Target, a rosid ADP-ribosyl cyclase/cyclic ADP-ribose hydrolase (possibly one domain of it): MASTSSTSTFIPQWNYDVFLSFRGEDTRFNFTDHLYANLIRRGIHTFRDDSLKRGEEIAPELLKAIEESRFSLVVFSENYARSRWCLDELVKIMKCRKEMKQTVVPIFYHVDPSHVRHQEERFGEAFSNYKDDTEEMKEKLQSWRSALTEAANIGGEHVEKNG

Starting binder, a 125-residue nanobody: QVQLVESGGGVVQTGDSLMLSCTVSGHTISGNIVGWFRQTPRKQREFVAAIIIKIGITIYGNSVKGRFTVSRDNAKNMVYLRMNSLKPEDTAVYFCAVSETGGLDYSDPDDYAYWGQGTQVTVSS

The two are predicted to dock like this:
């Protein structure tokens, strides 16, 4: 009976080590900038989209960066779900997790993971503001909700207000 | 071949501190996740903590958050679990484990490819 050991621990080369998904207005200057600086200082090739969101569609080069990142760090903050851009990113991130075996690490920054998982409190409020008057929008809302639930089920780091 | 050896277990008193070590050999773990789990005779293997080696992020189970700290020594290819303020309910066999990449739920034992033999920690009241 032959058994194969871990001598073939192979890690494919990506263009980025880390993709950061975050709501800039919530975390840019107090959490995400510090996280980014720490990663860069340690030589970790990190994609942080410094461009402001524009329109209602995510840029193709952002989608490509997600595909080419080994890890996606998702910083869930209180207004994360109020950004269609963030939700579209999350859907793509979760798709890459399943299809390309990338590792997703949720970070619950001053939010309860159960609120993300079940779309309650601030997350529930965000969803009540989206219109669902077209079939396209109904499908998008379902995709957004599913991505949030799946990400929260992974678990992750919970950052308290003073930490 | 990746091999893991835990050490540092023993018998201590409630409130004491203890540090466990996990020595990893066979390959560098720079691209991996190292997890700590524990198991009591009553049942299920419980997630304790993990560190994503490449990016240095640590994750803790709710029952140990604030009391336990994971750290690493890249030069020695070792990972540590410092356990402070120990309670009788922390009594268990502690295991370290190493994942491979991709699709990982770091709290799910089934996502870890390599396991150590475990070290017993007993906390007396």

The site centred on a hydrophobic patch of target strand residues: Val18, Phe71, Leu73 and Val105. Around it lay the basic Arg42, Arg70, Arg97 and Lys101, and the stretch from Asn153 to His158. The nanobody's CDR2 covered the patch, while CDR3 ran along target residues 101–105 and 154–156. Numbering is sequential along each chain, with no antibody scheme applied. All structures and outcomes here were predicted by a model, and none was measured.

The first mutant was Ile52Ser/Tyr114Gln. Ile52, in CDR2, rested on the target's Phe71 and Val105, while Tyr114, in CDR3, made no lasting contact. Predicted recognition of the target was far poorer than in the starting design, and the binder could not be placed reliably. A small polar serine probably left the patch poorly covered, though Gln114 may also have disturbed CDR3.

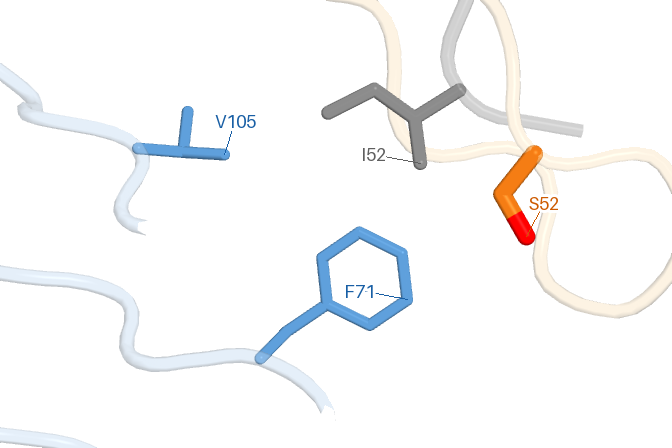
Ile52Ser beside target Phe71 and Val105, with the old side chain gray, the new one orange and target residues blue. Only one of the repeated predictions is pictured each time, with dashes for its possible hydrogen bonds; the discussion ignores those that don't recur across predictions.

Lys54Leu/Ile55Leu also lay in CDR2. Lys54 touched the target's Phe71; Ile55 packed against Val18, Ile44 and Phe71 and hydrogen-bonded through its backbone to Arg42. With this pair, the modelled complex appeared more stable, and the mutant became the working design. Leu54 reached Asp17, Ile44 and Phe71 and added a backbone bond to Arg42, while Leu55 kept the old contacts and added Leu73. Fuller hydrophobic coverage plausibly outweighed hydrogen bonds lost elsewhere, but the credit could not be divided between the leucines.

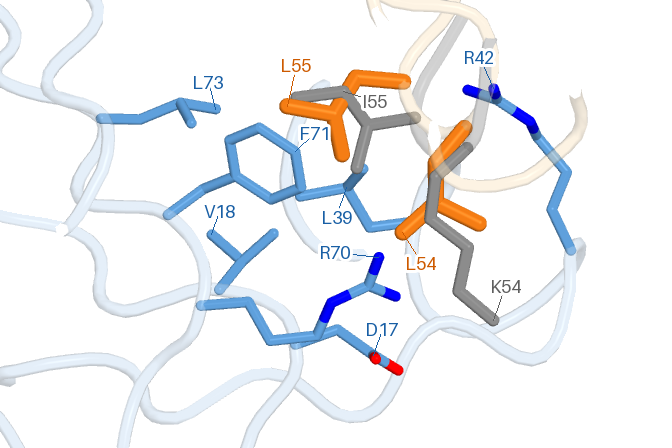
Lys54Leu/Ile55Leu among target Asp17, Val18, Arg42, Phe71 and Leu73.

Leu54Ser replaced the leucine lying against the target's Asp17, Ile44 and Phe71. The predicted consequence for complex formation was a large loss relative to the working design, with no dependable binding arrangement. Serine lacks the long aliphatic portion that leucine and lysine share, which was probably needed to cover this surface.

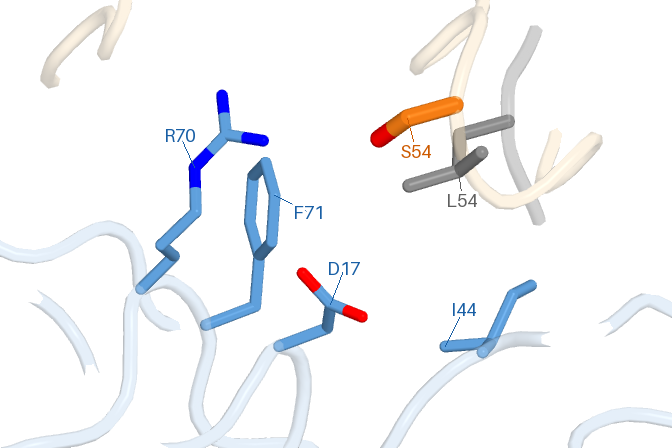
Leu54Ser near target Asp17, Ile44, Arg70 and Phe71.

In Leu55Met/Gly103Asp, the original leucine contacted the target's Val18, Ile44, Phe71 and Leu73, and the CDR3 glycine bonded through its backbone to Thr103. Placed in the working design, the pair seemed strongly unfavorable to predicted binding. No trustworthy complex emerged. Flexible, unbranched methionine might have fitted the patch poorly, or aspartate might have strained the loop; this mutant could not distinguish the two.

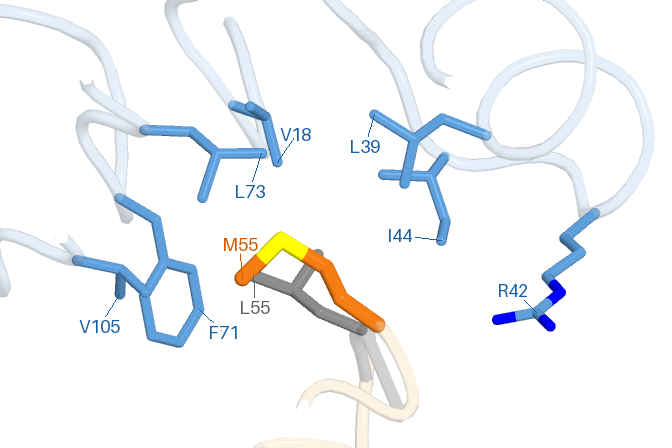
Leu55Met with target Val18, Arg42, Ile44, Phe71 and Leu73.

Asp105Ile altered a CDR3 residue that only grazed the target's Arg97. Against the working design, it was predicted to make a far better binder, and it was carried forward. Ile105 packed against the target's Ile154, and the neighboring binder residue Tyr106 gained a backbone-to-backbone hydrogen bond with that same isoleucine. Trading a little-used charge for hydrophobic contact apparently anchored the loop.

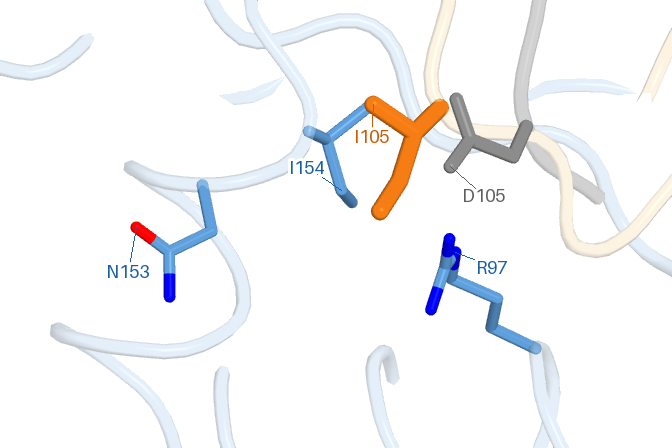
Asp105Ile beside target Arg97, Asn153 and Ile154.

Thr58Ala/Thr101Asp involved two peripheral residues: Thr58 in CDR2 brushed the target's Glu157, and Thr101 in CDR3 brushed Lys101 and Thr103. Predicted recognition was much poorer than in the working design. Ala58 and Asp101 remained marginal, with the aspartate forming no salt bridge to Lys101, and Tyr106 lost its backbone bond to Ile154. The direct contacts explained little, so the threonines may have supported loop shape.

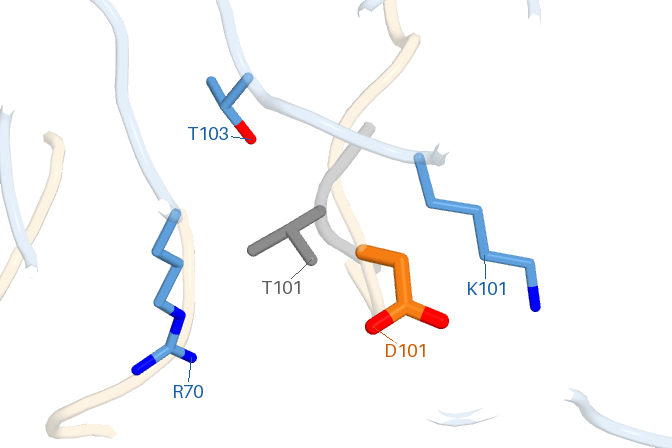
Thr101Asp near target Arg70, Lys101 and Thr103.

Ser30Tyr/Tyr106Phe came next. Ser30, in CDR1, had no persistent contact. Tyr106 lay against the target's Ile154 and Gly155 and hydrogen-bonded to the backbones of Val104 and Ile154. The modelled complex appeared about as stable as that of the working design, which was retained. Tyr30 merely skimmed Arg70. Phe106 lost the Val104 bond but kept the other contacts and added Val105, suggesting that the ring mattered more than its hydroxyl.

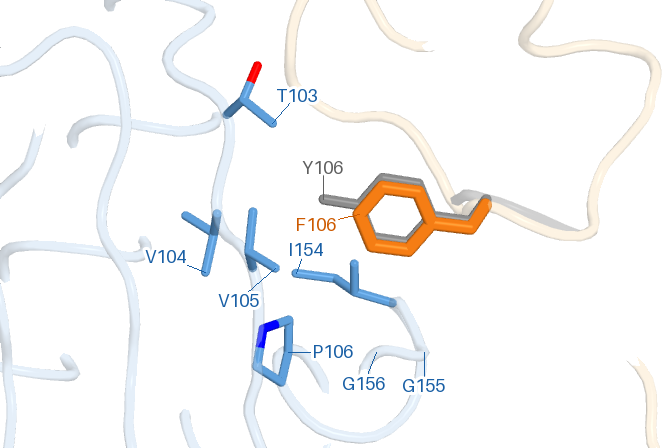
Tyr106Phe with target Val104, Val105, Ile154 and Gly155.

Gly31Tyr/Gly102Arg replaced a CDR1 glycine lightly touching the target's Arg70 and a CDR3 glycine whose backbone bonded to Thr103. The computed effect on complex formation was a large loss. Tyr31 packed on Arg70 and Arg102 on Lys101, but position 102 lost its bond, and the binder's Leu55 lost Val18, Arg42 and Ile44. Despite some gains elsewhere, the added bulk probably unseated CDR2, and arginine beside lysine may have added repulsion.

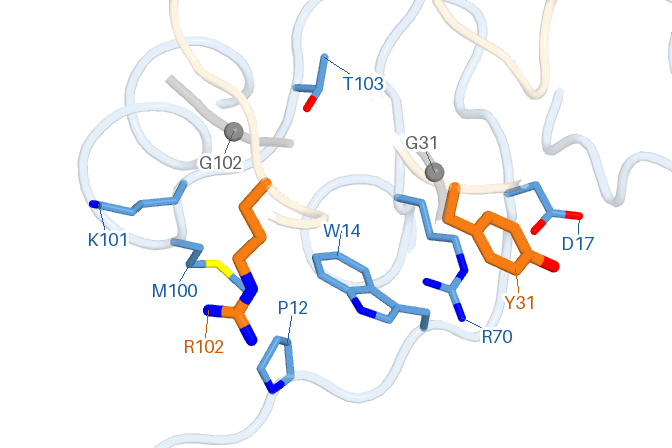
Gly31Tyr/Gly102Arg near target Arg70, Lys101 and Thr103.

In Gly56Asp/Glu100Asp, the CDR2 glycine had only slight contact with the target's Arg42, and the CDR3 glutamate had no regular partner. The pair seemed favorable to predicted binding and entered the working design. Neither aspartate made a substantial contact, although the binder's Ile57 now reached Glu157. Negative charge near Arg42 may have helped, but the contacts did not clearly account for the gain.

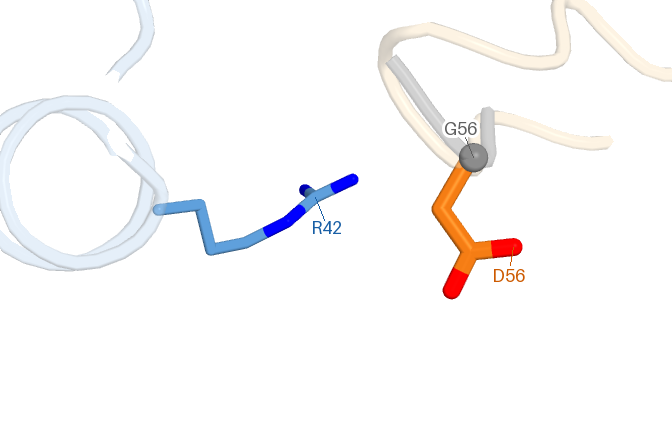
Gly56Asp beside target Arg42.

Ile57Tyr/Tyr106Asn affected both contacting loops. Ile57 sat against the target's Leu73, Val105 and Glu157, while Tyr106 engaged Val104, Ile154 and Gly155. The mutant was predicted to be a far poorer binder than the working design, and its placement was uncertain. Tyrosine may have crowded the patch, asparagine could not supply an aromatic face, and either might have sufficed.

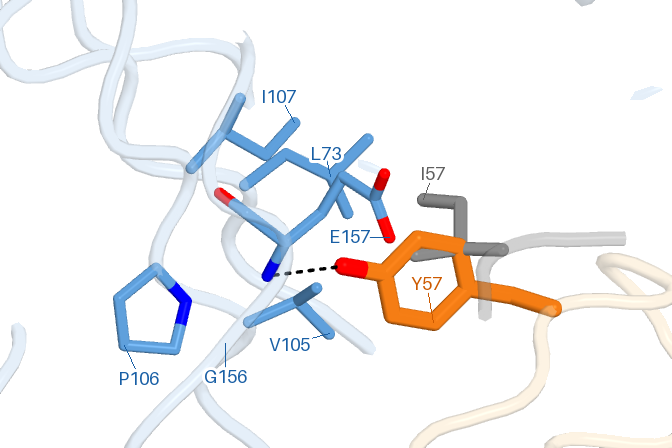
Ile57Tyr among target Leu73, Val105 and Glu157.

Leu104Asn/Tyr106Leu lay wholly in CDR3. Leu104 bonded through its backbone to the target's Arg97, and Tyr106 held its place along Val104, Ile154 and Gly155. Predicted recognition fell far below that of the working design. The binder shifted, with both new residues meeting Thr103 instead, and CDR2 lost contacts with Phe71, Val105 and Glu157. Since phenylalanine had been tolerated at 106, a flat ring may have been required, although Asn104 could have shared the blame.

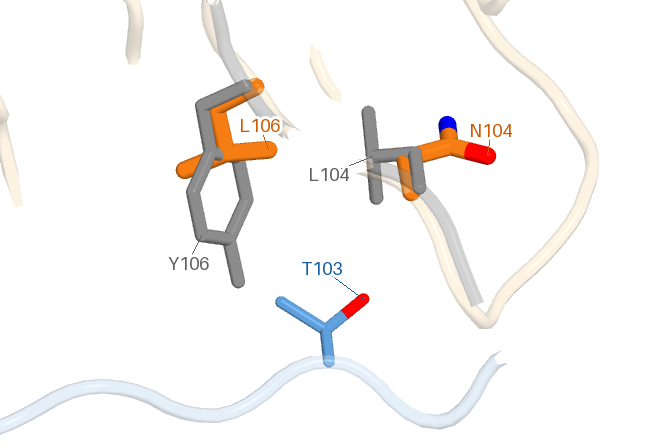
Leu104Asn/Tyr106Leu near target Thr103, with the previous binder overlaid on the new pose.

Gly31Thr changed the CDR1 residue whose backbone was by then bonded to the target's Arg70. The modelled complex appeared roughly as stable as before, and the working design kept glycine. Thr31 only grazed Arg70; the binder's Leu55 picked up Leu73, and its framework Lys65 stopped packing on His158. The Arg70 bond therefore seemed to contribute little.

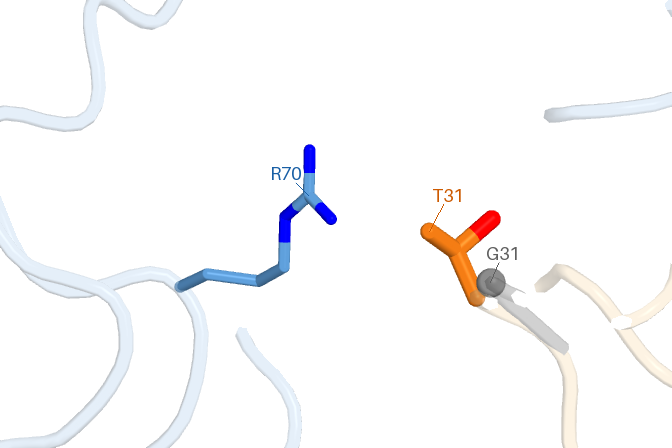
Gly31Thr beside target Arg70.

Leu54Ala shortened a residue that at this stage packed on the target's Phe71 and bonded through its backbone to Arg42. The predicted result for complex formation was a large loss against the working design. Ala54 still touched Phe71, but the Arg42 bond disappeared, as did contacts from Ile57 to Glu157 and Lys65 to His158. Together with the serine result, this suggested that seating CDR2 took side-chain size as well as nonpolar character.

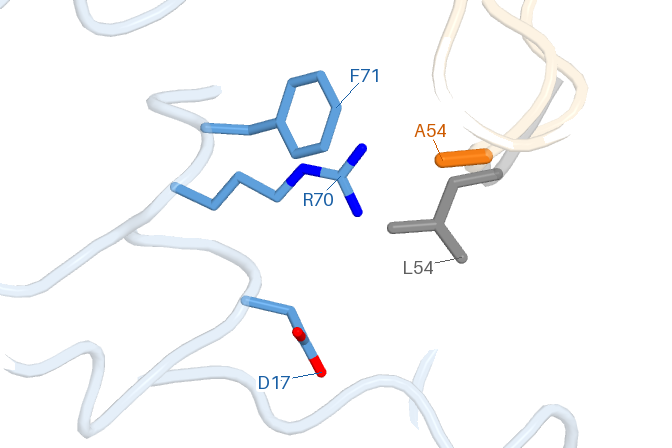
Leu54Ala near target Asp17, Arg70 and Phe71.

Gly103Asp was then tested alone. The glycine's backbone bonded to the target's Arg97 and Gln102. In the working design, the substitution seemed favorable to predicted binding, and it was kept. Asp103 gave up the Gln102 bond but retained the one to Arg97, packed against Arg97 and Lys101, and formed a salt bridge with Lys101. The binder's Gly102 also regained its bond to Thr103. Charge complementarity was the likely reason. This cast suspicion on Met55 in the earlier Leu55Met/Gly103Asp mutant, although the backgrounds differed.

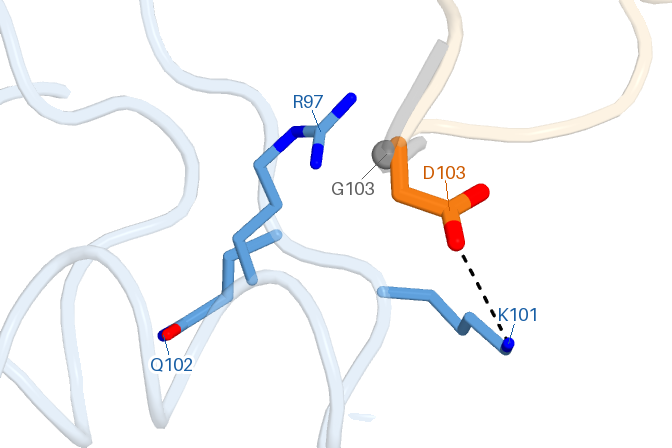
Gly103Asp with target Arg97, Lys101 and Gln102.

Leu55Ser/Asp103Glu replaced the leucine contacting the target's Val18, Arg42, Ile44 and Phe71 and the aspartate lying against Arg97 and Lys101. Compared with the working design, it was predicted to be a far poorer binder, with no credible placement on the target. Glutamate preserved the charge, making lost hydrophobic packing at 55 the likelier cause, though the longer acid may also have fitted badly.

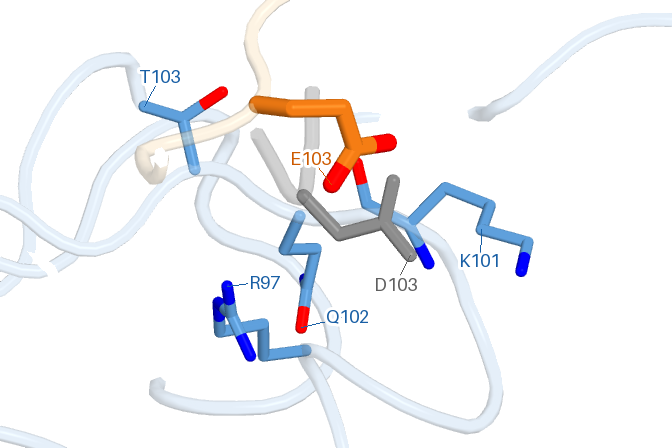
Asp103Glu near target Arg97, Lys101, Gln102 and Thr103, with the mutant overlaid on the earlier design's pose.

The best design overall carried Lys54Leu/Ile55Leu/Gly56Asp/Glu100Asp/Gly103Asp/Asp105Ile. It had a confidently modelled interface and was predicted to bind far better than the starting nanobody.

Final sequence: QVQLVESGGGVVQTGDSLMLSCTVSGHTISGNIVGWFRQTPRKQREFVAAIIILLDITIYGNSVKGRFTVSRDNAKNMVYLRMNSLKPEDTAVYFCAVSDTGDLIYSDPDDYAYWGQGTQVTVSS

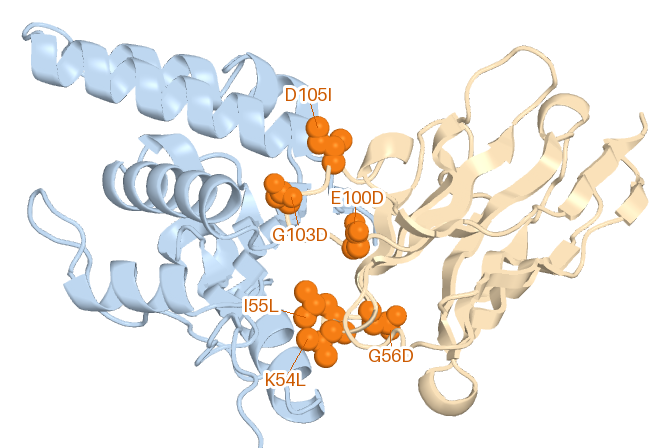
The whole final complex, with the target pale blue, the binder pale orange and side chains that differ from the start as orange spheres.

The predictions favored aliphatic CDR2 side chains over the target's hydrophobic patch: Ile52, Leu54 and Leu55 around Phe71, and Ile57 against Leu73 and Val105. In CDR3 they favored aspartate at 103 facing Arg97 and Lys101, isoleucine at 105 against Ile154, and an aromatic ring at 106 along Ile154 and Gly155. Asp56 and Asp100 helped as a pair for unclear reasons, while the mutants carrying Tyr30 or Thr31 changed little.

The clearest thing to avoid was a small side chain at 54. Evidence from paired substitutions also argued, less firmly, against serine at 52 or 55, methionine at 55, tyrosine at 57, a nonaromatic residue at 106, adding bulk at 31 and 102 together, and replacing Thr58 and Thr101 together.